Scientist: How does a small protein grip an exposed β-strand edge, where the backbone needs hydrogen-bond partners and oily side chains lie among lysines and arginine? That is the problem posed by this site on nicotinic acid mononucleotide adenyltransferase from Bacteroidota.

The target sequence is: MKHLICLFLLTTLALNAQENEPRREFVQEGESVKFTEYHVNGNISQTGYFLDGKNHGDWVSYDLHGNKISEGSFEAGKKVNRWLFWNGDSLIEVDYKDNKILRAKKWIKPELLASSSD

The starting minibinder, of 68 residues, is: SEEEKISVLEALAATAASPEEMEEIREKAAEKGSKEAKVEYLFKAYSKAAGLEDTDWDAVEFSVEIMQ

In silico complex, binder last:
């Protein structure tokens, strides 16, 4: 009964996972592995590289409509250098050194500032 | 300014936390009895949500700029 239940659960999980689990691709490119993940609608949700099993190099993520929502780089699995995040009508610039934030800058559109008086 | 820091931290927290977590933080902040208590709560809560609660914020430069 226990093994039959496990087999039954695997079948059920596979169906649910196929409907809810994002599609992923791994492509060996020299010593690096290129990773691409997709939204359920087929648009790319994120793409980047792994080296020695850790995030490495340039990474970018997108919303369901193909708009960039984050981009930056990793070295040995740690965020480094400048990262950009798009949050609504704002652009957030963060400078990292080995996952440590050094500076953060938020850019606001003039239109939003004018309509949102403080 | 502290408003600028809160604004940047809110945006960073939103990239890491669920919409439900962000709403809960705002609801708890609204329960504070003073502006100073609200600012203190938001700063701590957003820092935690962004995974930055152990950051020396006095060493971090914040700014808010207008796109030209």
């Amino acid at each position: 009964m226990k093994h039959l239940i496990c087999l039954f659960l695997l079948t059920t999980l596979a169906l649910n996972a196929q409907e809810n689990e994002p599609r992923r691709e791994f492509v060996q490119e020299g010593e690096s592995v290129k990773f691409t993940e997709y939204h359920v609608n087929g648009n790319i949700s994120q793409t980047g590289y792994f080296l020695d099993g850790k995030n490495h190099g340039d990474w970018v993520s997108y919303d369901l409509h193909g708009n960039k929502i984050s981009e930056g780089s990793f070295e040995a699995g740690k965020k480094v250098n400048r990262w950009l995040f798009w949050n609504g009508d704002s652009l957030i610039e963060v400078d990292y050194k080995d996952n440590k934030i050094l500076r953060a800058k938020k850019w606001i559109k003039p239109e939003l500032l004018a309509s949102s008086s403080d | 300014s502290e408003e600028e820091k809160i604004s940047v931290l809110e945006a960073l927290a939103a990239t890491a936390a669920s919409p439900e977590e962000m709403e809960e933080i705002r609801e708890k902040a609204a329960e504070k009895g003073s502006k100073e208590a609200k600012v203190e709560y938001l700063f701590k809560a957003y820092s935690k949500a962004a995974g930055l609660e152990d950051t020396d914020w006095d060493a971090v430069e914040f700014s808010v700029e207008i796109m030209q």

Colleague: All structures and binding effects here come from prediction, not laboratory measurement. Initially, the binder's strand pairs with the target backbone at L102, A104, K106 and I108. Its first helix covers target F85, I92 and V94, and a loop surrounds target I101. Each step is compared with the incumbent, the best design so far.

Scientist: What does A11G+E65D do?

Colleague: It brings a predicted gain and becomes the incumbent. In the first helix, binder position 11 trades packing against target I92 for a backbone hydrogen bond to N87. On the strand, D65 keeps the earlier contacts and adds a salt bridge to target K105. Either replacement could be responsible.

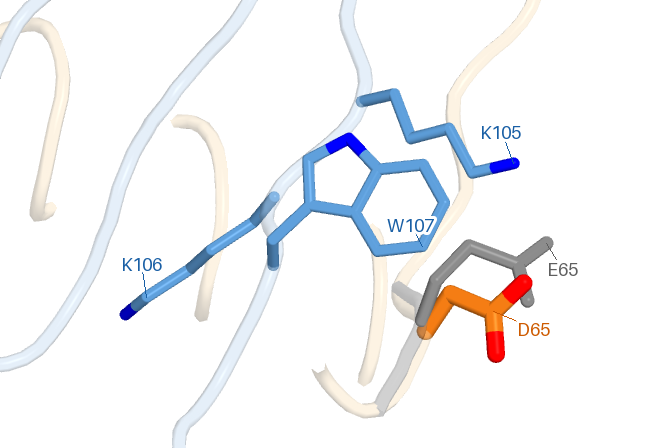
Binder E65D is shown near K105, K106 and W107, with the old side chain gray, the new one orange and target residues blue. Each close-up shows one of several predicted models, with close polar atoms joined by dashes; the text counts only contacts that most of the models share.

Scientist: And L52H+E53K+F62H?

Colleague: A large predicted loss, with no reliable placement of the binder. Its loop residues L52 and E53 had met target Y96, N99 and K100, while strand residue F62 rested on A104. A lysine beside target K100 may be repelled, and histidine is more polar than what it replaces, but these effects cannot be separated.

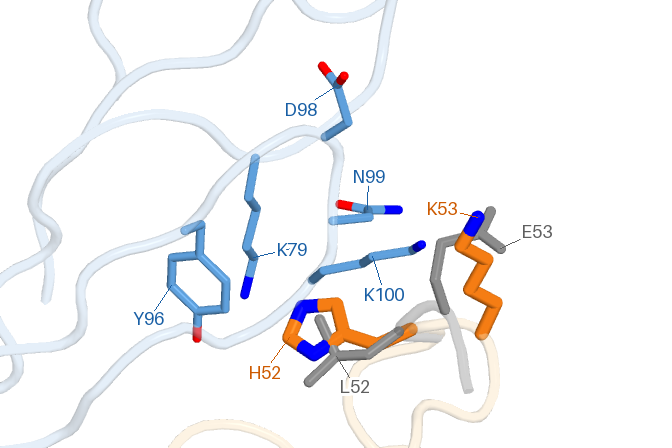
L52H+E53K is overlaid on the earlier pose, near target K79, Y96, D98, N99 and K100.

Scientist: How does L12F+D65W fare?

Colleague: It underperforms badly in silico, and the arrangement of the complex becomes uncertain. Binder L12 had nestled among target F85, I92 and V94, where phenylalanine may be too bulky. Tryptophan at 65 also removes the charge that paired with target K105.

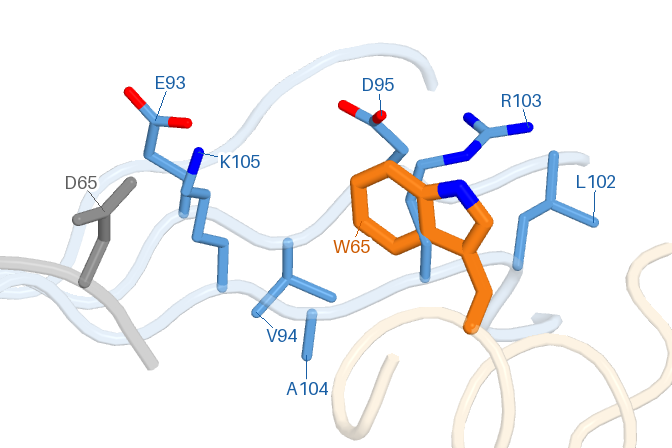
D65W is overlaid on the earlier pose, with target E93 to D95 and L102 to K105.

Scientist: What about K48E+L52E+D65E?

Colleague: This outperforms the incumbent in silico and takes its place. Binder E48, in the third helix, makes no lasting target contact, and position 52 leaves target Y96 to graze N99. Restoring E65 drops the K105 salt bridge, so that bridge appears dispensable. Elsewhere, binder D54 meets target K100, T55 hydrogen-bonds to the I101 backbone, and L12 moves from F85 and V94 to I101. Added negative charge may suit this basic site.

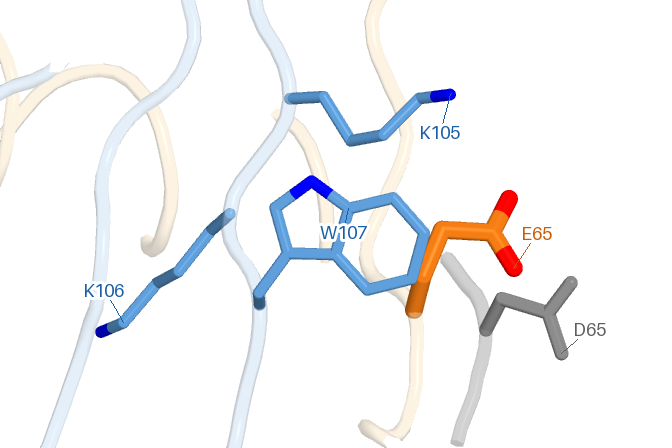
D65E appears beside target K105, K106 and W107.

Scientist: What comes of V8D+V60D+M67V?

Colleague: The predicted loss is severe, and no binding mode is trustworthy. Binder V8 had covered target A104, and V60 had lain against I101 and R103, so aspartates there probably bury charge at a cost. Valine also lacks the reach of binder M67, which had spanned target L91 and W107 to K109.

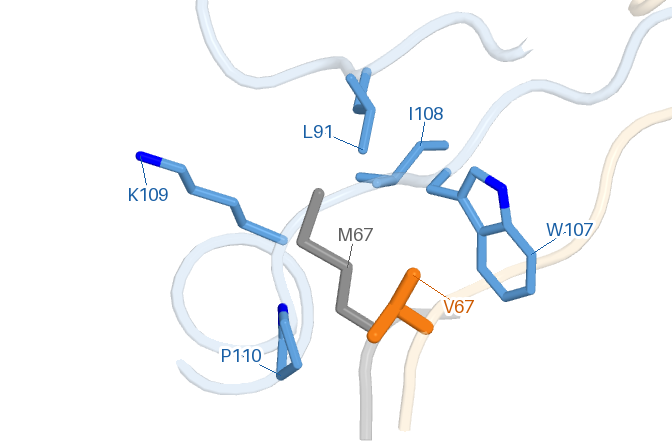
M67V is shown with target L91 and W107 to P110.

Scientist: And V8W+T55D?

Colleague: It falls far below the incumbent in silico, with no dependable docking. Tryptophan may not fit where binder V8 met target A104. In the loop, aspartate cannot normally donate a side-chain hydrogen bond, as T55 did to the target I101 backbone.

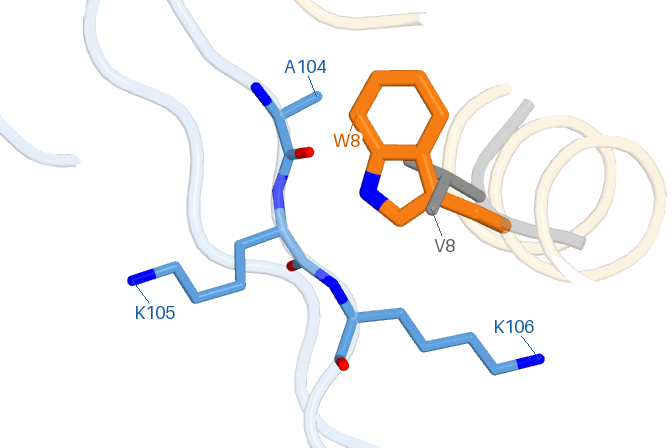
V8W is overlaid on the earlier pose, beside target A104, K105 and K106.

Scientist: Where does S18T+A45L+D54G land?

Colleague: At a large predicted loss. Binder G54 only skims target K100, against which D54 had rested, and binder L12 swings from I101 back to F85 and V94. Loop position 18 and third-helix position 45 have no steady target contact before or after. The contacts hardly explain so big a drop.

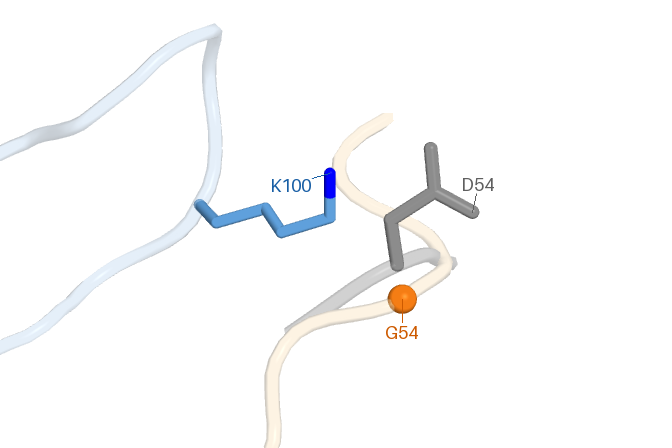
D54G is drawn next to target K100.

Scientist: What happens with S7Y+A17E+M67Y?

Colleague: It heavily underperforms in silico. Binder Y7 still hydrogen-bonds to target K106, now with backbone involved, Y67 keeps methionine's partners, and loop position 17 stays clear of the target. The rigid rings may fit poorly, but the contacts reveal no clear cause.

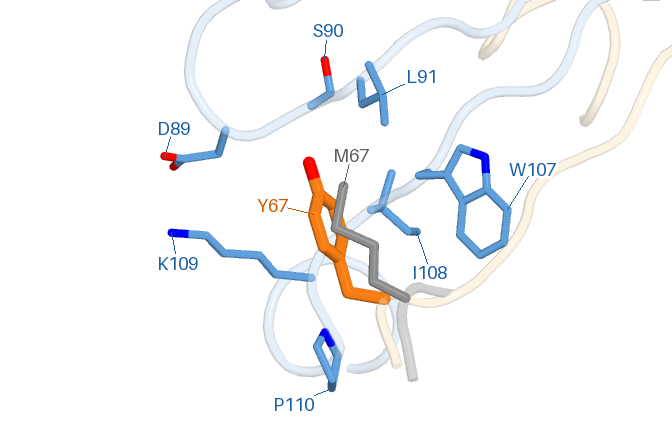
M67Y is shown with target D89 to L91 and W107 to P110.

Scientist: How about D54Y+V60L+F62M?

Colleague: A steep predicted loss follows. Binder Y54 reaches target I101 and bonds to its backbone, while binder T55 and W57 lose their hold on it. L60 exchanges target R103 for L102, and M62 only brushes A104, where phenylalanine had packed. The new tyrosine contact may come at its neighbors' expense.

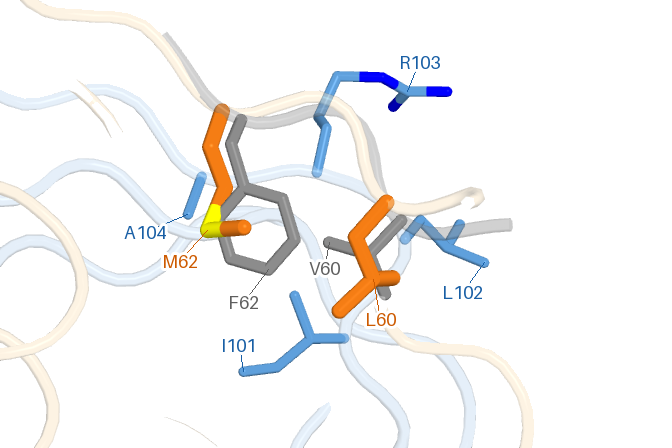
V60L+F62M appears alongside target I101, L102, R103 and A104.

Scientist: And E20Q+Y46L?

Colleague: The pair underperforms by a wide margin in silico. From the third helix, binder Y46 had hydrogen-bonded to target Y96 and leaned on I101, and leucine does neither. Binder E52 picks up both partners, while L12 loses I101. With second-helix position 20 away from the target, the missing ring is the likelier cause.

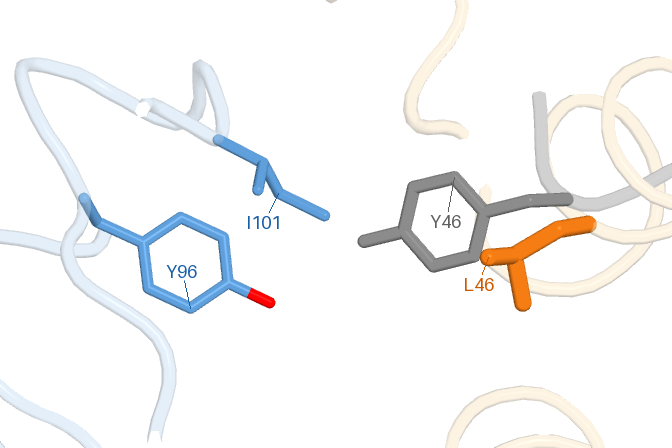
Y46L is shown with target Y96 and I101.

Scientist: What does E40R+F43Q give?

Colleague: A predicted gain, making it the new incumbent. Both positions lie in the binder's third helix, and neither touches the target steadily before or after. The contacts offer no explanation, though an effect on the binder's own fold is possible.

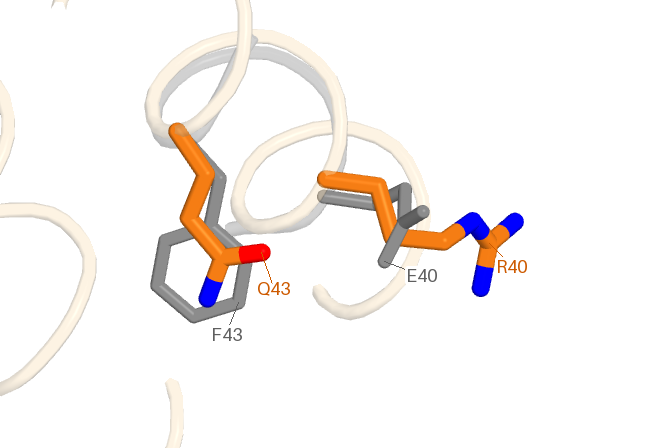
E40R+F43Q is shown with no target residue close enough to draw.

Scientist: What is the result of Y46F+I66T?

Colleague: It is about level in silico, so the incumbent stays. Binder F46 keeps target I101 but loses the bond to Y96, which binder E52 takes over while forming a salt bridge with K79. On the strand, position 66 goes from grazing target I108 to meeting P110 and L113. Compared with Y46L, this suggests the ring matters more than its hydroxyl.

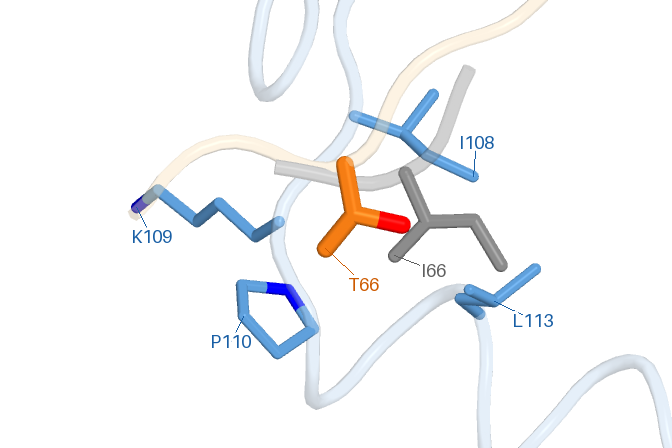
I66T is drawn near target I108, K109, P110 and L113.

Scientist: And K35E+D54G?

Colleague: The prediction is essentially unchanged, and neither is kept. Third-helix position 35 remains off the interface, and binder G54 again loosens the contact with target K100. Since glycine is tolerated here, the earlier loss with D54G more likely involves S18T or A45L, although the background differs.

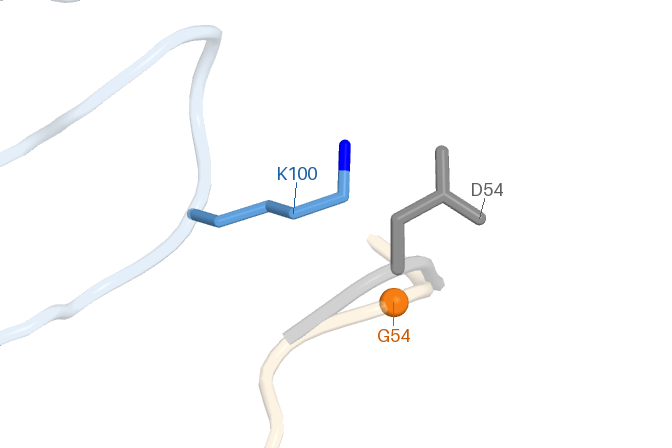
D54G is shown beside target K100.

Scientist: How does L12I+E61M compare?

Colleague: It shows a large predicted loss, and the binder shifts. Binder I12 still meets target I101, but M61 loses glutamate's backbone pairing with L102 and A104 and its contact with R103. Binder V8 slides from target A104 to K106, and V60 leaves R103. Methionine can make the same backbone bonds, so their loss probably reflects the overall shift.

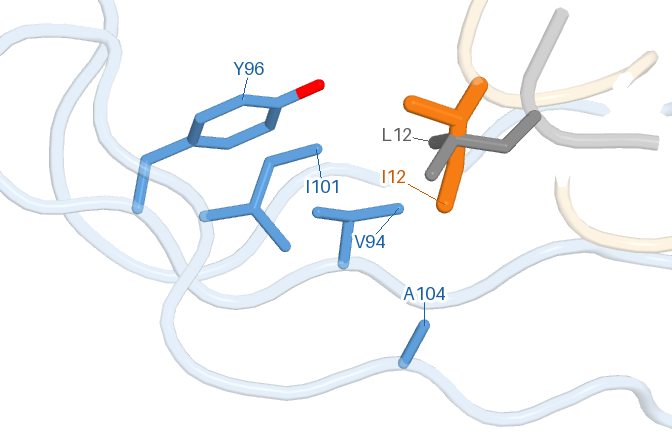
L12I appears with target V94, Y96, I101 and A104.

Scientist: What about D54N+E61Q?

Colleague: It roughly ties in silico, leaving the incumbent in place. Binder N54 has only faint contact with target K100, while Q61 preserves the strand pairing and hydrogen-bonds to R103. Neither negative charge seems essential, and a polar side chain may be enough at 61.

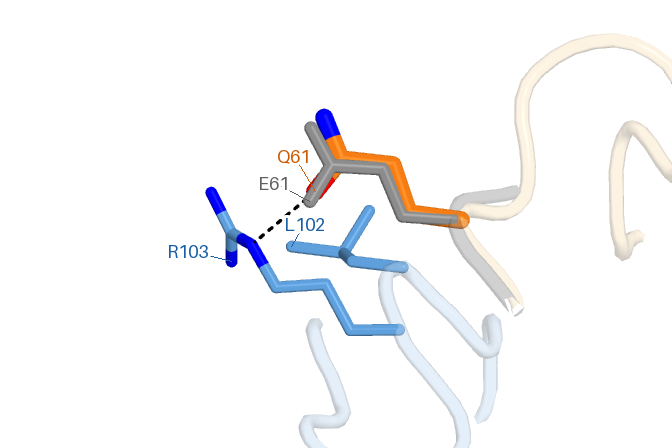
E61Q is shown beside target L102 and R103.

Scientist: And V60M+Q68E?

Colleague: There is no appreciable predicted change, so it is not adopted. Binder M60 holds target I101 but releases R103, and binder E65 loses contact with K105. The terminal residue 68 stays free of the target. Position 60 apparently accepts another hydrophobic side chain.

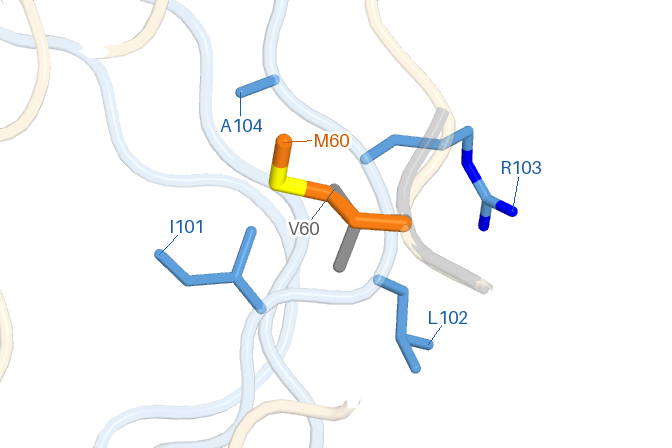
V60M is drawn with target I101, L102, R103 and A104.

Scientist: What follows from L12I+Q68V?

Colleague: It underperforms in silico, even though binder I12 keeps target I101 and adds A104. V68 makes no lasting contact. Both variants carrying L12I lose ground, perhaps because β-branched isoleucine suits a helix less well than leucine, but neither isolates it.

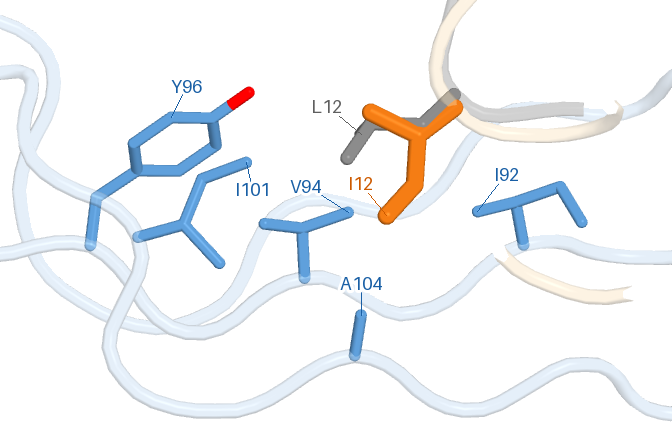
L12I is shown with target I92, V94, Y96, I101 and A104.

Scientist: How does G11A+E52L turn out?

Colleague: Restoring these starting residues gives a predicted loss. Binder A11 presses on target I92 and K106, whereas glycine had only grazed I92, and position 52 moves from N99 to I101. Meanwhile, binder L12 and T55 give up their contact and hydrogen bond with I101, and D54 leaves K100. The added hydrophobic contacts may unsettle the fit around I101.

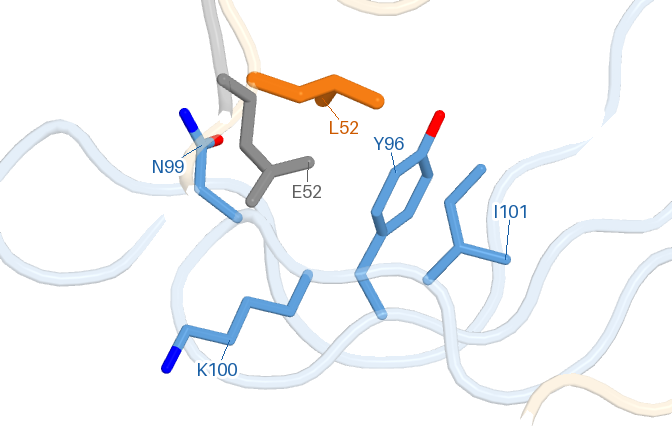
E52L appears near target Y96, N99, K100 and I101.

Scientist: And S63A+M67F?

Colleague: The predicted loss is large, and the binder cannot be placed with confidence. Binder S63 had paired with the backbone of target A104 and K106; alanine could too, but it favors strands less. Phenylalanine may follow the surface around target L91 and W107 less readily than flexible methionine.

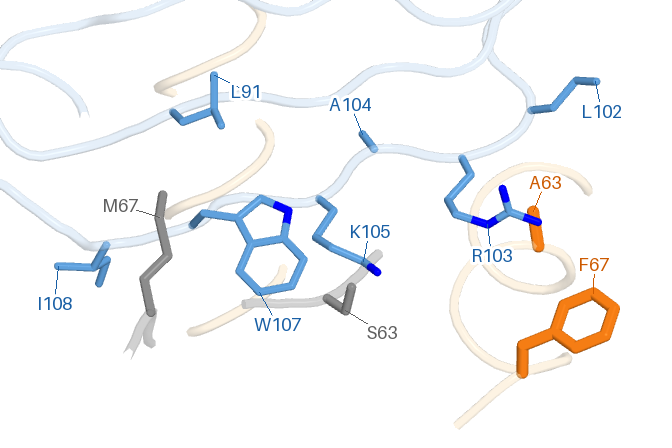
S63A+M67F is overlaid on the earlier pose, with target L91, L102 to K105, W107 and I108.

Scientist: Which design is best overall?

Colleague: The incumbent established by E40R+F43Q. It carries A11G+E40R+F43Q+K48E+L52E, with E65 restored, and far outperforms the start in silico, with a confidently predicted interface.

Its sequence is: SEEEKISVLEGLAATAASPEEMEEIREKAAEKGSKEAKVRYLQKAYSEAAGEEDTDWDAVEFSVEIMQ

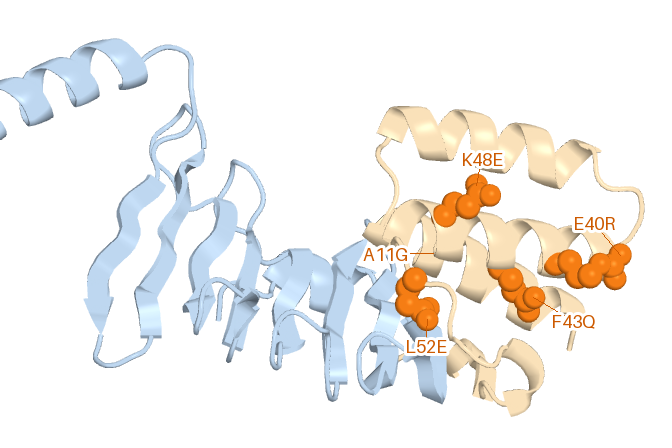
The final complex has the target in pale blue, the binder in pale orange and side chains that differ from the start as orange spheres.

Scientist: So what does this target want from a binder?

Colleague: The predictions favor backbone pairing from binder E61, S63, E65 and M67 to target L102, A104, K106 and I108. They favor glutamate or glutamine at 61 beside target R103, an acidic residue at 65, and flexible methionine at 67. Around target I101, they favor binder L12, an aromatic ring at 46, T55 as a hydrogen-bond donor, W57, and valine or methionine at 60. Compact V8 suits target A104, and G11 with E52 is preferred to the starting pair, while 54 tolerates glycine or asparagine.

Since replacements come in groups, the cautions are inferences. The predictions argue against charge on the hydrophobic contacts at 8 and 60, bulky rings at 7, 8, 12 and 67, and extra contacts that displace the residues already holding target I101.